# Shaping a minibinder against Venturia Gb

The starting design was a 67-residue minibinder directed at Gb, a protein from Venturia. All structures and binding effects described here were computed, and however reasonable they look, none was measured.

Target sequence: MSIQEKYDDAYKNAKNLKGGDQQDQLDFYGWAKVASGADFAEAKRPGGFDFQGKYKYGAWEKVVMAGLSKERAQEEYVKRFEELKNKHGLKA

Starting binder: QQELDDDDDDDDANSEFYREVLQFARKGGLAEALKILKAILEDDDDDPFTRYLKRIAKRLKKLLKAQ

The binder lay against a mostly helical surface of the target. On its fourth helix, F49 packed against the target's Q25, L26, Y29, Y55 and K56, while Y52 met Q22 and Q25. From helices 2 and 3, the binder's F17 and I36 touched the target's F51. Its loop residues D45 and D47 formed salt bridges with the target's K56.

Each design below was made from, and compared with, the best one so far, called the parent.

## The start of helix 4 and the contacts around it

The first change, P48V, replaced a proline in binder helix 4 that had no steady contact with the target. Computed binding went up sharply, and this design became the parent. The valine packed against the target's A14, K15 and F28, and the binder's E20 gained a hydrogen bond to the target's Y55. A branched, nonpolar side chain probably filled a patch that proline had left unused.

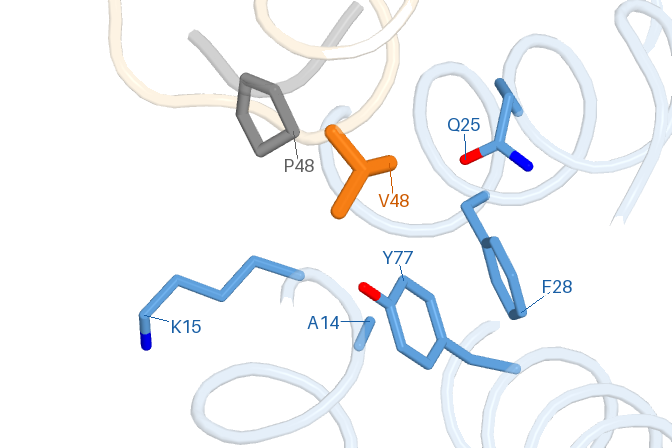
P48V beside target residues A14, K15 and F28, with the old side chain gray, the new one orange and the target's residues blue. Each close-up shows one of several predicted models, with close polar atoms joined by dashes; the text counts only contacts that most of the models share.

E20Y altered that glutamate in helix 2, which also packed on the target's F51 and formed a salt bridge with K54. The design came out far behind in the prediction, and the binder could not be placed reliably. Tyrosine lacks the charge to pair with lysine, and its ring may have been too bulky here.

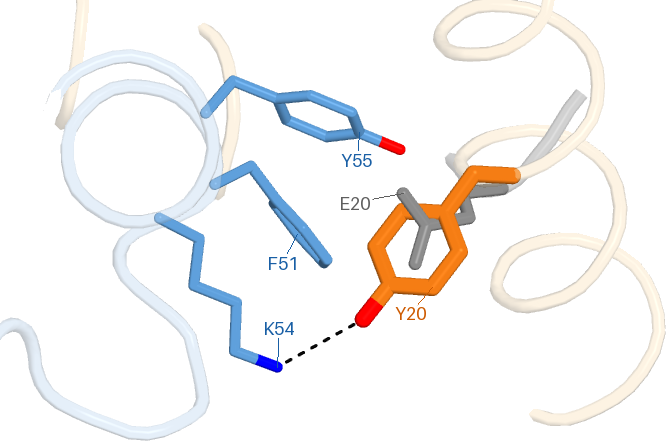
E20Y with the target's F51, K54 and Y55.

D47W put tryptophan in place of the loop aspartate that touched the target's Y29 and paired with K56. This was predicted to impair binding severely, and no dependable bound arrangement emerged. Lost charge, crowding or a disturbed entry into helix 4 could each have contributed.

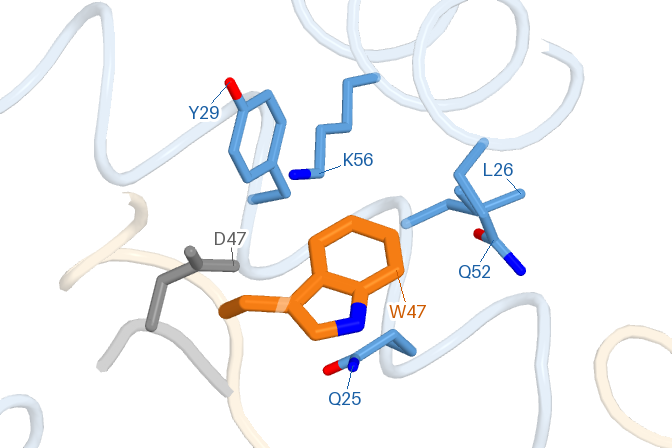
D47W near the target's L26, Y29 and K56.

## The acidic stretch near the binder's N-terminus

D7N removed the charge from a loop aspartate with no lasting target contact. Computed binding stayed about level, and the parent was retained. The asparagine did not engage the target either.

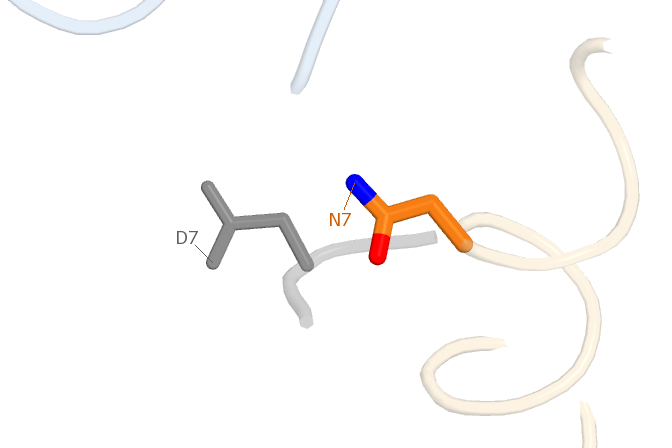
D7N, with the old binder laid onto the new pose and no target residue close enough to draw.

D7E instead lengthened the same unengaged side chain and kept its charge. The prediction again hardly moved, and the change was not kept. Glutamate also stayed clear of the target, suggesting that this position had little bearing on the interface.

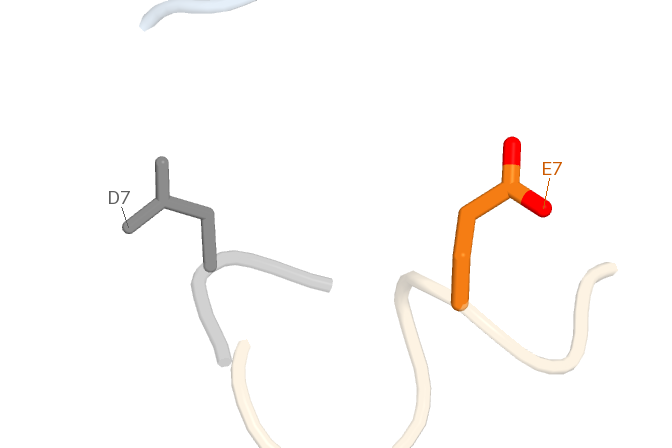
D7E, with the earlier binder overlaid on the new pose and no target residue in range.

## Helix 4 and its neighbors

The binder's T50 hydrogen-bonded to the target's Q52 and K56 in the parent. With T50W, the design was expected to be a much weaker binder, and its position on the target became uncertain. A large indole probably could not fit where a small hydroxyl-bearing side chain had met these polar partners.

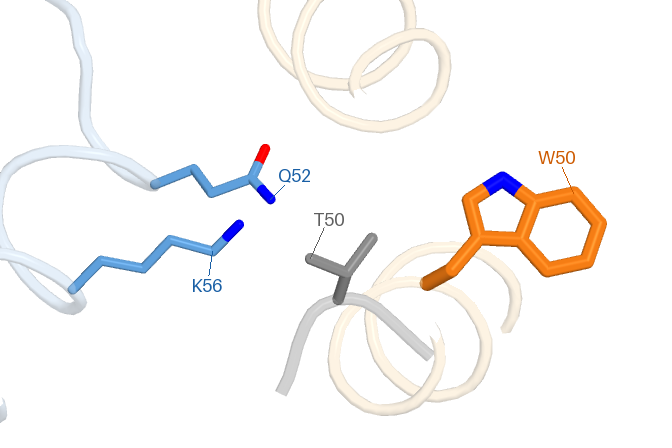
T50W, laid onto the parent's pose, beside the target's Q52 and K56.

F49W enlarged the binder ring that rested on the target's Q25, L26, Y55 and K56. Computed binding went down. Tryptophan kept those partners and also reached Q22 and Y29, while the binder's F24 gained contact with the target's F51. The contacts alone did not explain the decline, though the larger ring may have fitted less comfortably.

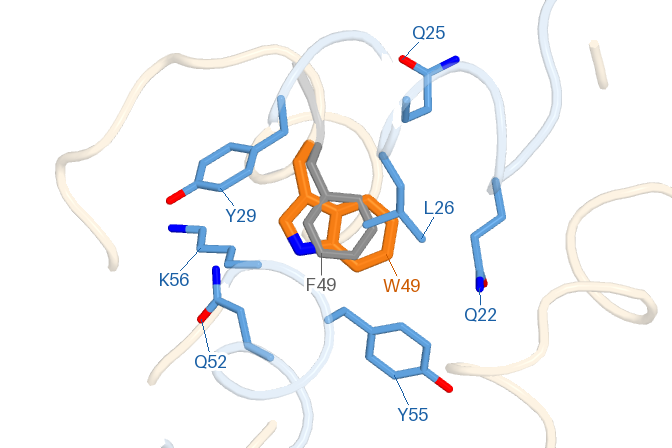
F49W among the target's Q22, Q25, L26, Y29, Y55 and K56.

D11T+F17H+F49S changed a helix 1 aspartate with no steady target contact along with both of the binder's F17 and F49. The F17 ring packed on the target's F51 and Y55, its backbone bonding to Q22, and F49 sat as before. The combination was predicted to diminish binding greatly and gave no trustworthy complex. Loss of nonpolar packing was a likely cause, but no single change could be blamed.

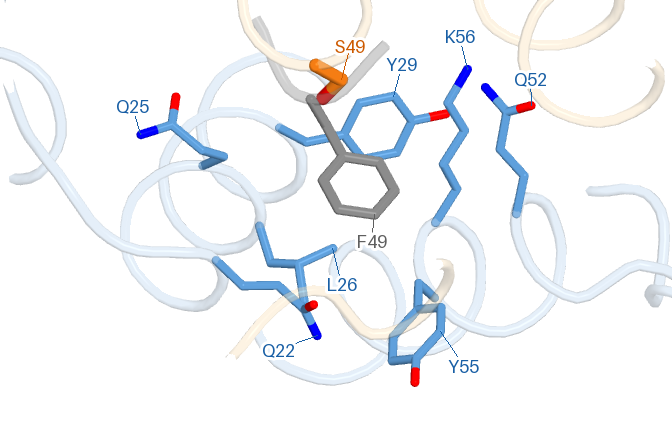
F49S, laid onto the parent's pose, with the target's Q25, L26, Y55 and K56.

In F24S+D47L+V48A, the binder's F24 had touched the target's own F49, D47 had met Y29 and K56, and V48 had covered A14, K15 and F28. The design fell far behind in the prediction, without a well-defined way of docking. It shrank two nonpolar side chains and removed a salt-bridging charge, so several losses may have added up.

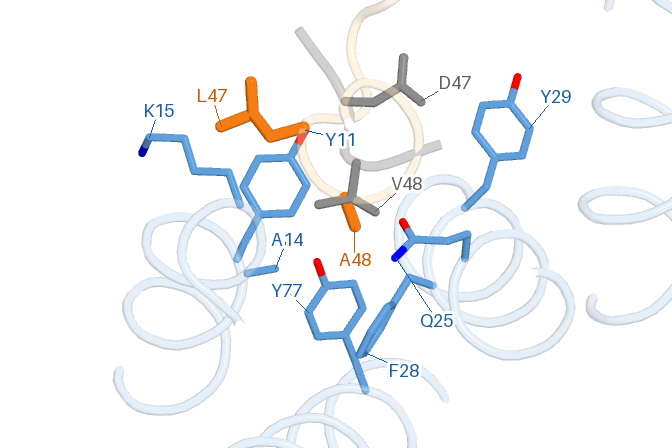
V48A and D47L near the target's A14, K15, F28 and Y29.

I40Q+R51Y+Y52S replaced the binder's I40, which packed on the target's Q52, and R51, which leaned on K15. It also replaced Y52, which lay against the target's D21, Q22 and Q25 and bonded to the Q22 backbone. Computed binding dropped steeply, and the binder's placement was unreliable. Serine could hardly match the reach of tyrosine, although the other changes may have mattered too.

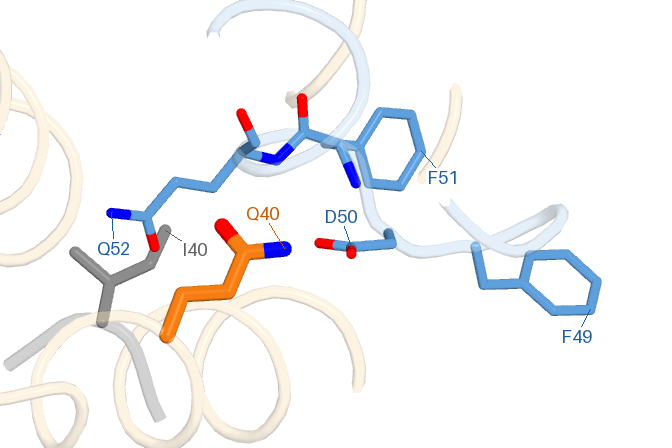
I40Q, laid onto the parent's pose, near the target's F51 and Q52.

F49Q changed only the binder phenylalanine lying on the target's Q25, L26, Y55 and K56. A much weaker binder was expected to result. Glutamine touched L26, Y29 and K56 but no longer Q25 or Y55. Elsewhere, the binder's F17 lost its backbone bond to Q22, and V48 left K15. Read alongside F49W, this suggested that the site preferred both the nonpolar face and the size of phenylalanine.

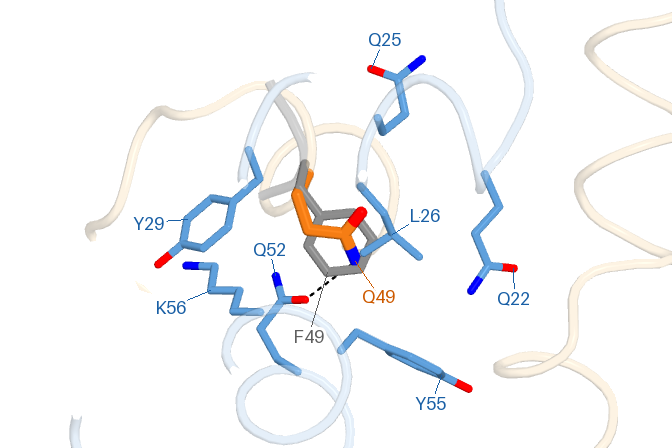
F49Q with the target's Q25, L26, Y29, Y55 and K56.

## Helices 2 and 3 and the wider binding face

E16P, near the start of binder helix 2, replaced a glutamate that touched the target's Y55 and bonded through its backbone to Q22. The change was predicted to improve binding and was carried forward. Proline packed on Q22, without the earlier hydrogen bond or Y55 contact. Proline often suits the first turn of a helix, and it may have held this segment in a shape fit for binding.

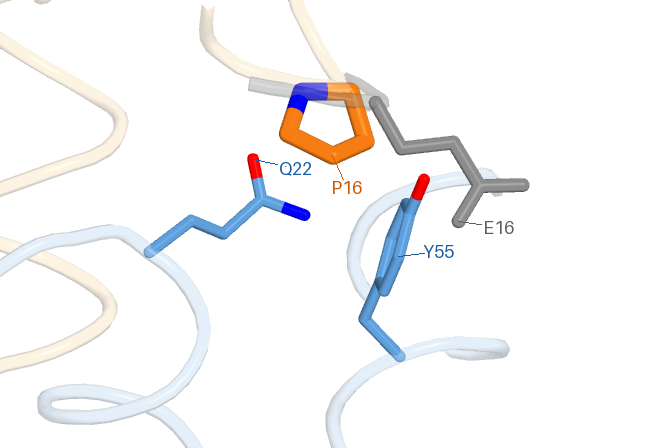
E16P beside the target's Q22 and Y55.

Q23A shortened a helix 2 residue that had no steady partner on the target. Computed binding was essentially unchanged, so the parent stayed. Alanine likewise made no lasting contact and, being comfortable in helices, probably left the fold undisturbed.

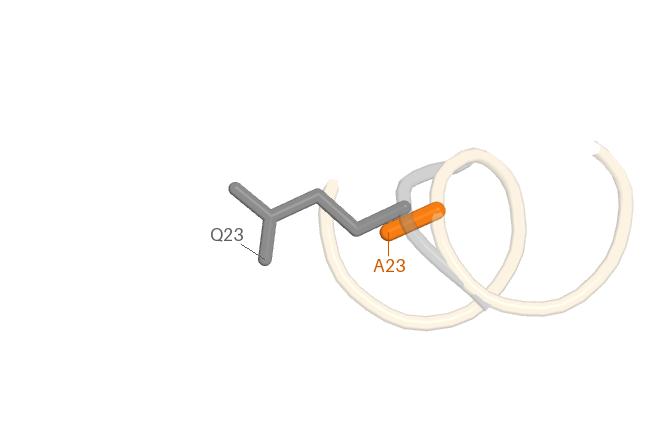
Q23A, with no target residue near enough to be shown.

E32M+I40V+D43S involved helix 3 and the following loop. The binder's E32 had packed on the target's F49, I40 had packed on Q52, and D43 had hydrogen-bonded to Q52. This design came out ahead in the prediction and became the parent. Methionine kept the contact with the target's F49, valine only grazed Q52, and serine preserved the hydrogen bond. Methionine may suit an aromatic neighbor better than glutamate does, but the gain could be credited only to the set.

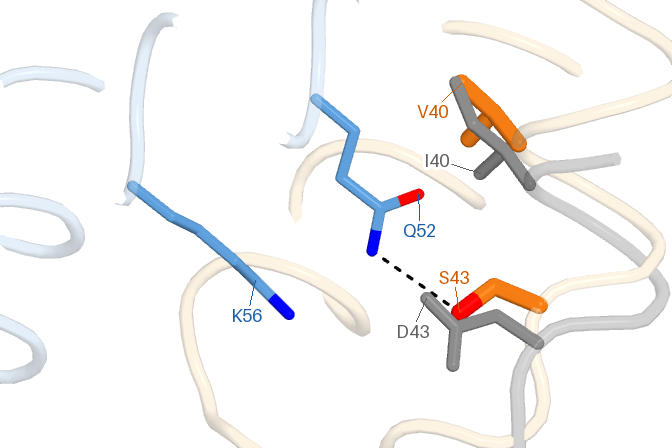
D43S and I40V with the target's Q52 and K56.

P16V+F17L+F49R changed the binder's P16, which sat on the target's Q22, and F17, which met Q22, F51 and Y55. It also changed the binder's F49, now packed on Q22, Q25, L26, Y55 and K56. These changes were predicted to impair binding heavily, and no convincing complex was found. Arginine would bring positive charge close to the target's K56, though its effect was not separated from the others.

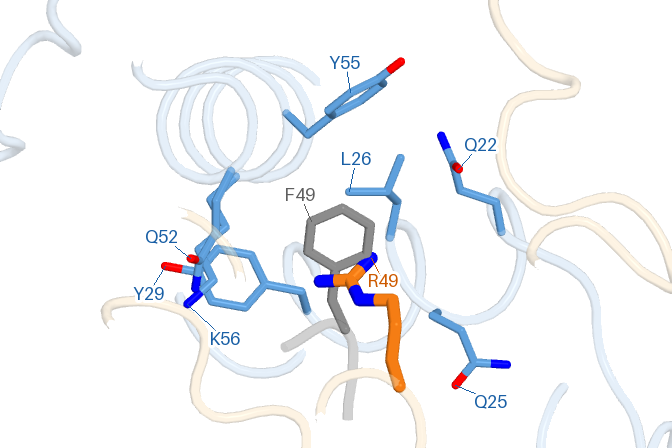
F49R, laid onto the parent's pose, among the target's Q22, Q25, L26, Y55 and K56.

Y18G removed a helix 2 side chain that made no steady contact with the target. Computed binding declined. Glycine made no contact either, but the binder's nearby S15 lost its hydrogen bond to the target's Q22. Glycine tends to loosen helices, so the effect probably passed through the binder's own structure.

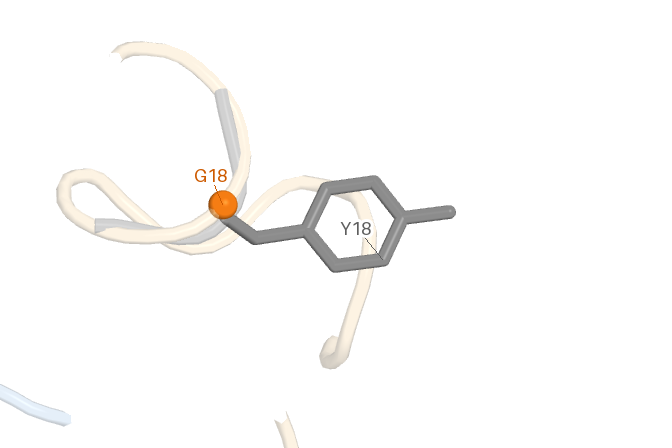
Y18G, with no target residue close enough to draw.

S15T+V48S+L53H altered the binder's S15, hydrogen-bonded to the target's Q22, together with V48, on A14, K15 and F28, and L53, on Q52. The prediction put this design far behind. Threonine merely packed on Q22, serine traded the valine's packing for a hydrogen bond to Q25, and histidine bonded to Q52 while touching Q52 and Y55. The binder's F17 and F49 also lost interactions with Q22, as did T50 with Q52. The new polar bonds apparently did not repay these losses, though the individual changes were not tested.

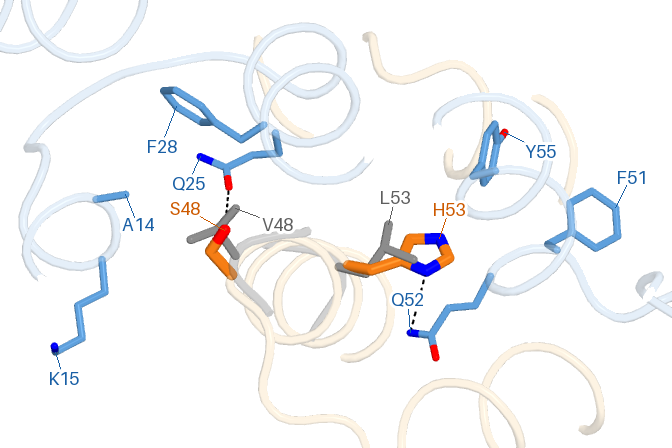
V48S and L53H near the target's A14, K15, Q25, F28, Q52 and Y55.

I36V trimmed a helix 3 isoleucine that packed on the target's F51. Predicted binding held roughly steady, and the parent was kept. Valine still touched F51, so the extra carbon of isoleucine seemed dispensable.

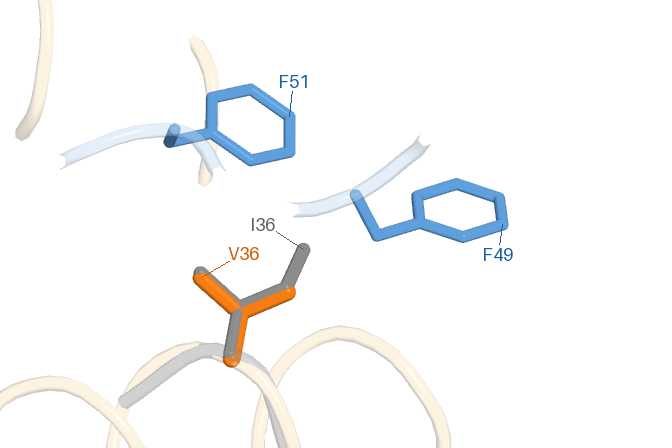
I36V beside the target's F49 and F51.

## The resulting complex

The best design carried E16P+E32M+I40V+D43S+P48V. It was expected to be a far stronger binder than the starting design, and its interface was modelled with confidence.

Final binder: QQELDDDDDDDDANSPFYREVLQFARKGGLAMALKILKAVLESDDDDVFTRYLKRIAKRLKKLLKAQ

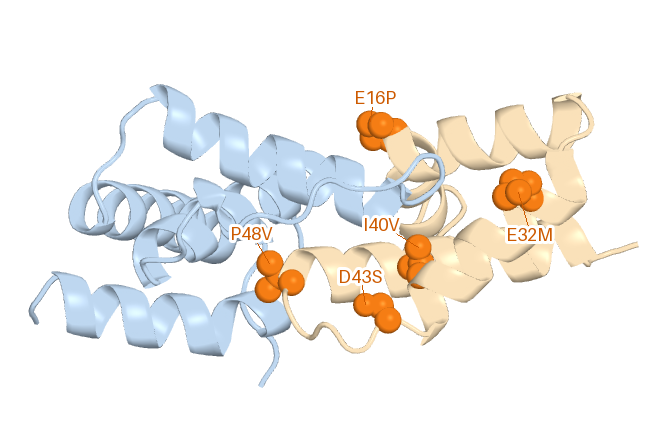
The whole final complex, with the target pale blue, the binder pale orange and the side chains that differ from the start as orange spheres.

## What this target wants from a binder

The predictions favored close nonpolar packing from binder helix 4. Position 48 did best with valine against the target's A14, K15 and F28. Position 49 did best with phenylalanine against Q25, L26 and Y55, since both tryptophan and glutamine lowered computed binding. The binder's Y52 and F17 added aromatic contacts around the target's Q22 and F51, but were changed only in combinations.

Around this core, the predictions favored the binder's acidic E20 and D47, near the target's K54 and K56, and the small, polar T50 beside Q52 and K56. Large aromatic replacements at these positions were strongly disfavored. Proline suited binder position 16, and either isoleucine or valine served at 36. M32, V40 and S43 were favored as a group.

Binder positions 7 and 23 tolerated the changes tried. Distance from the interface was no guarantee, however, as glycine at position 18 was predicted to weaken binding and is best avoided.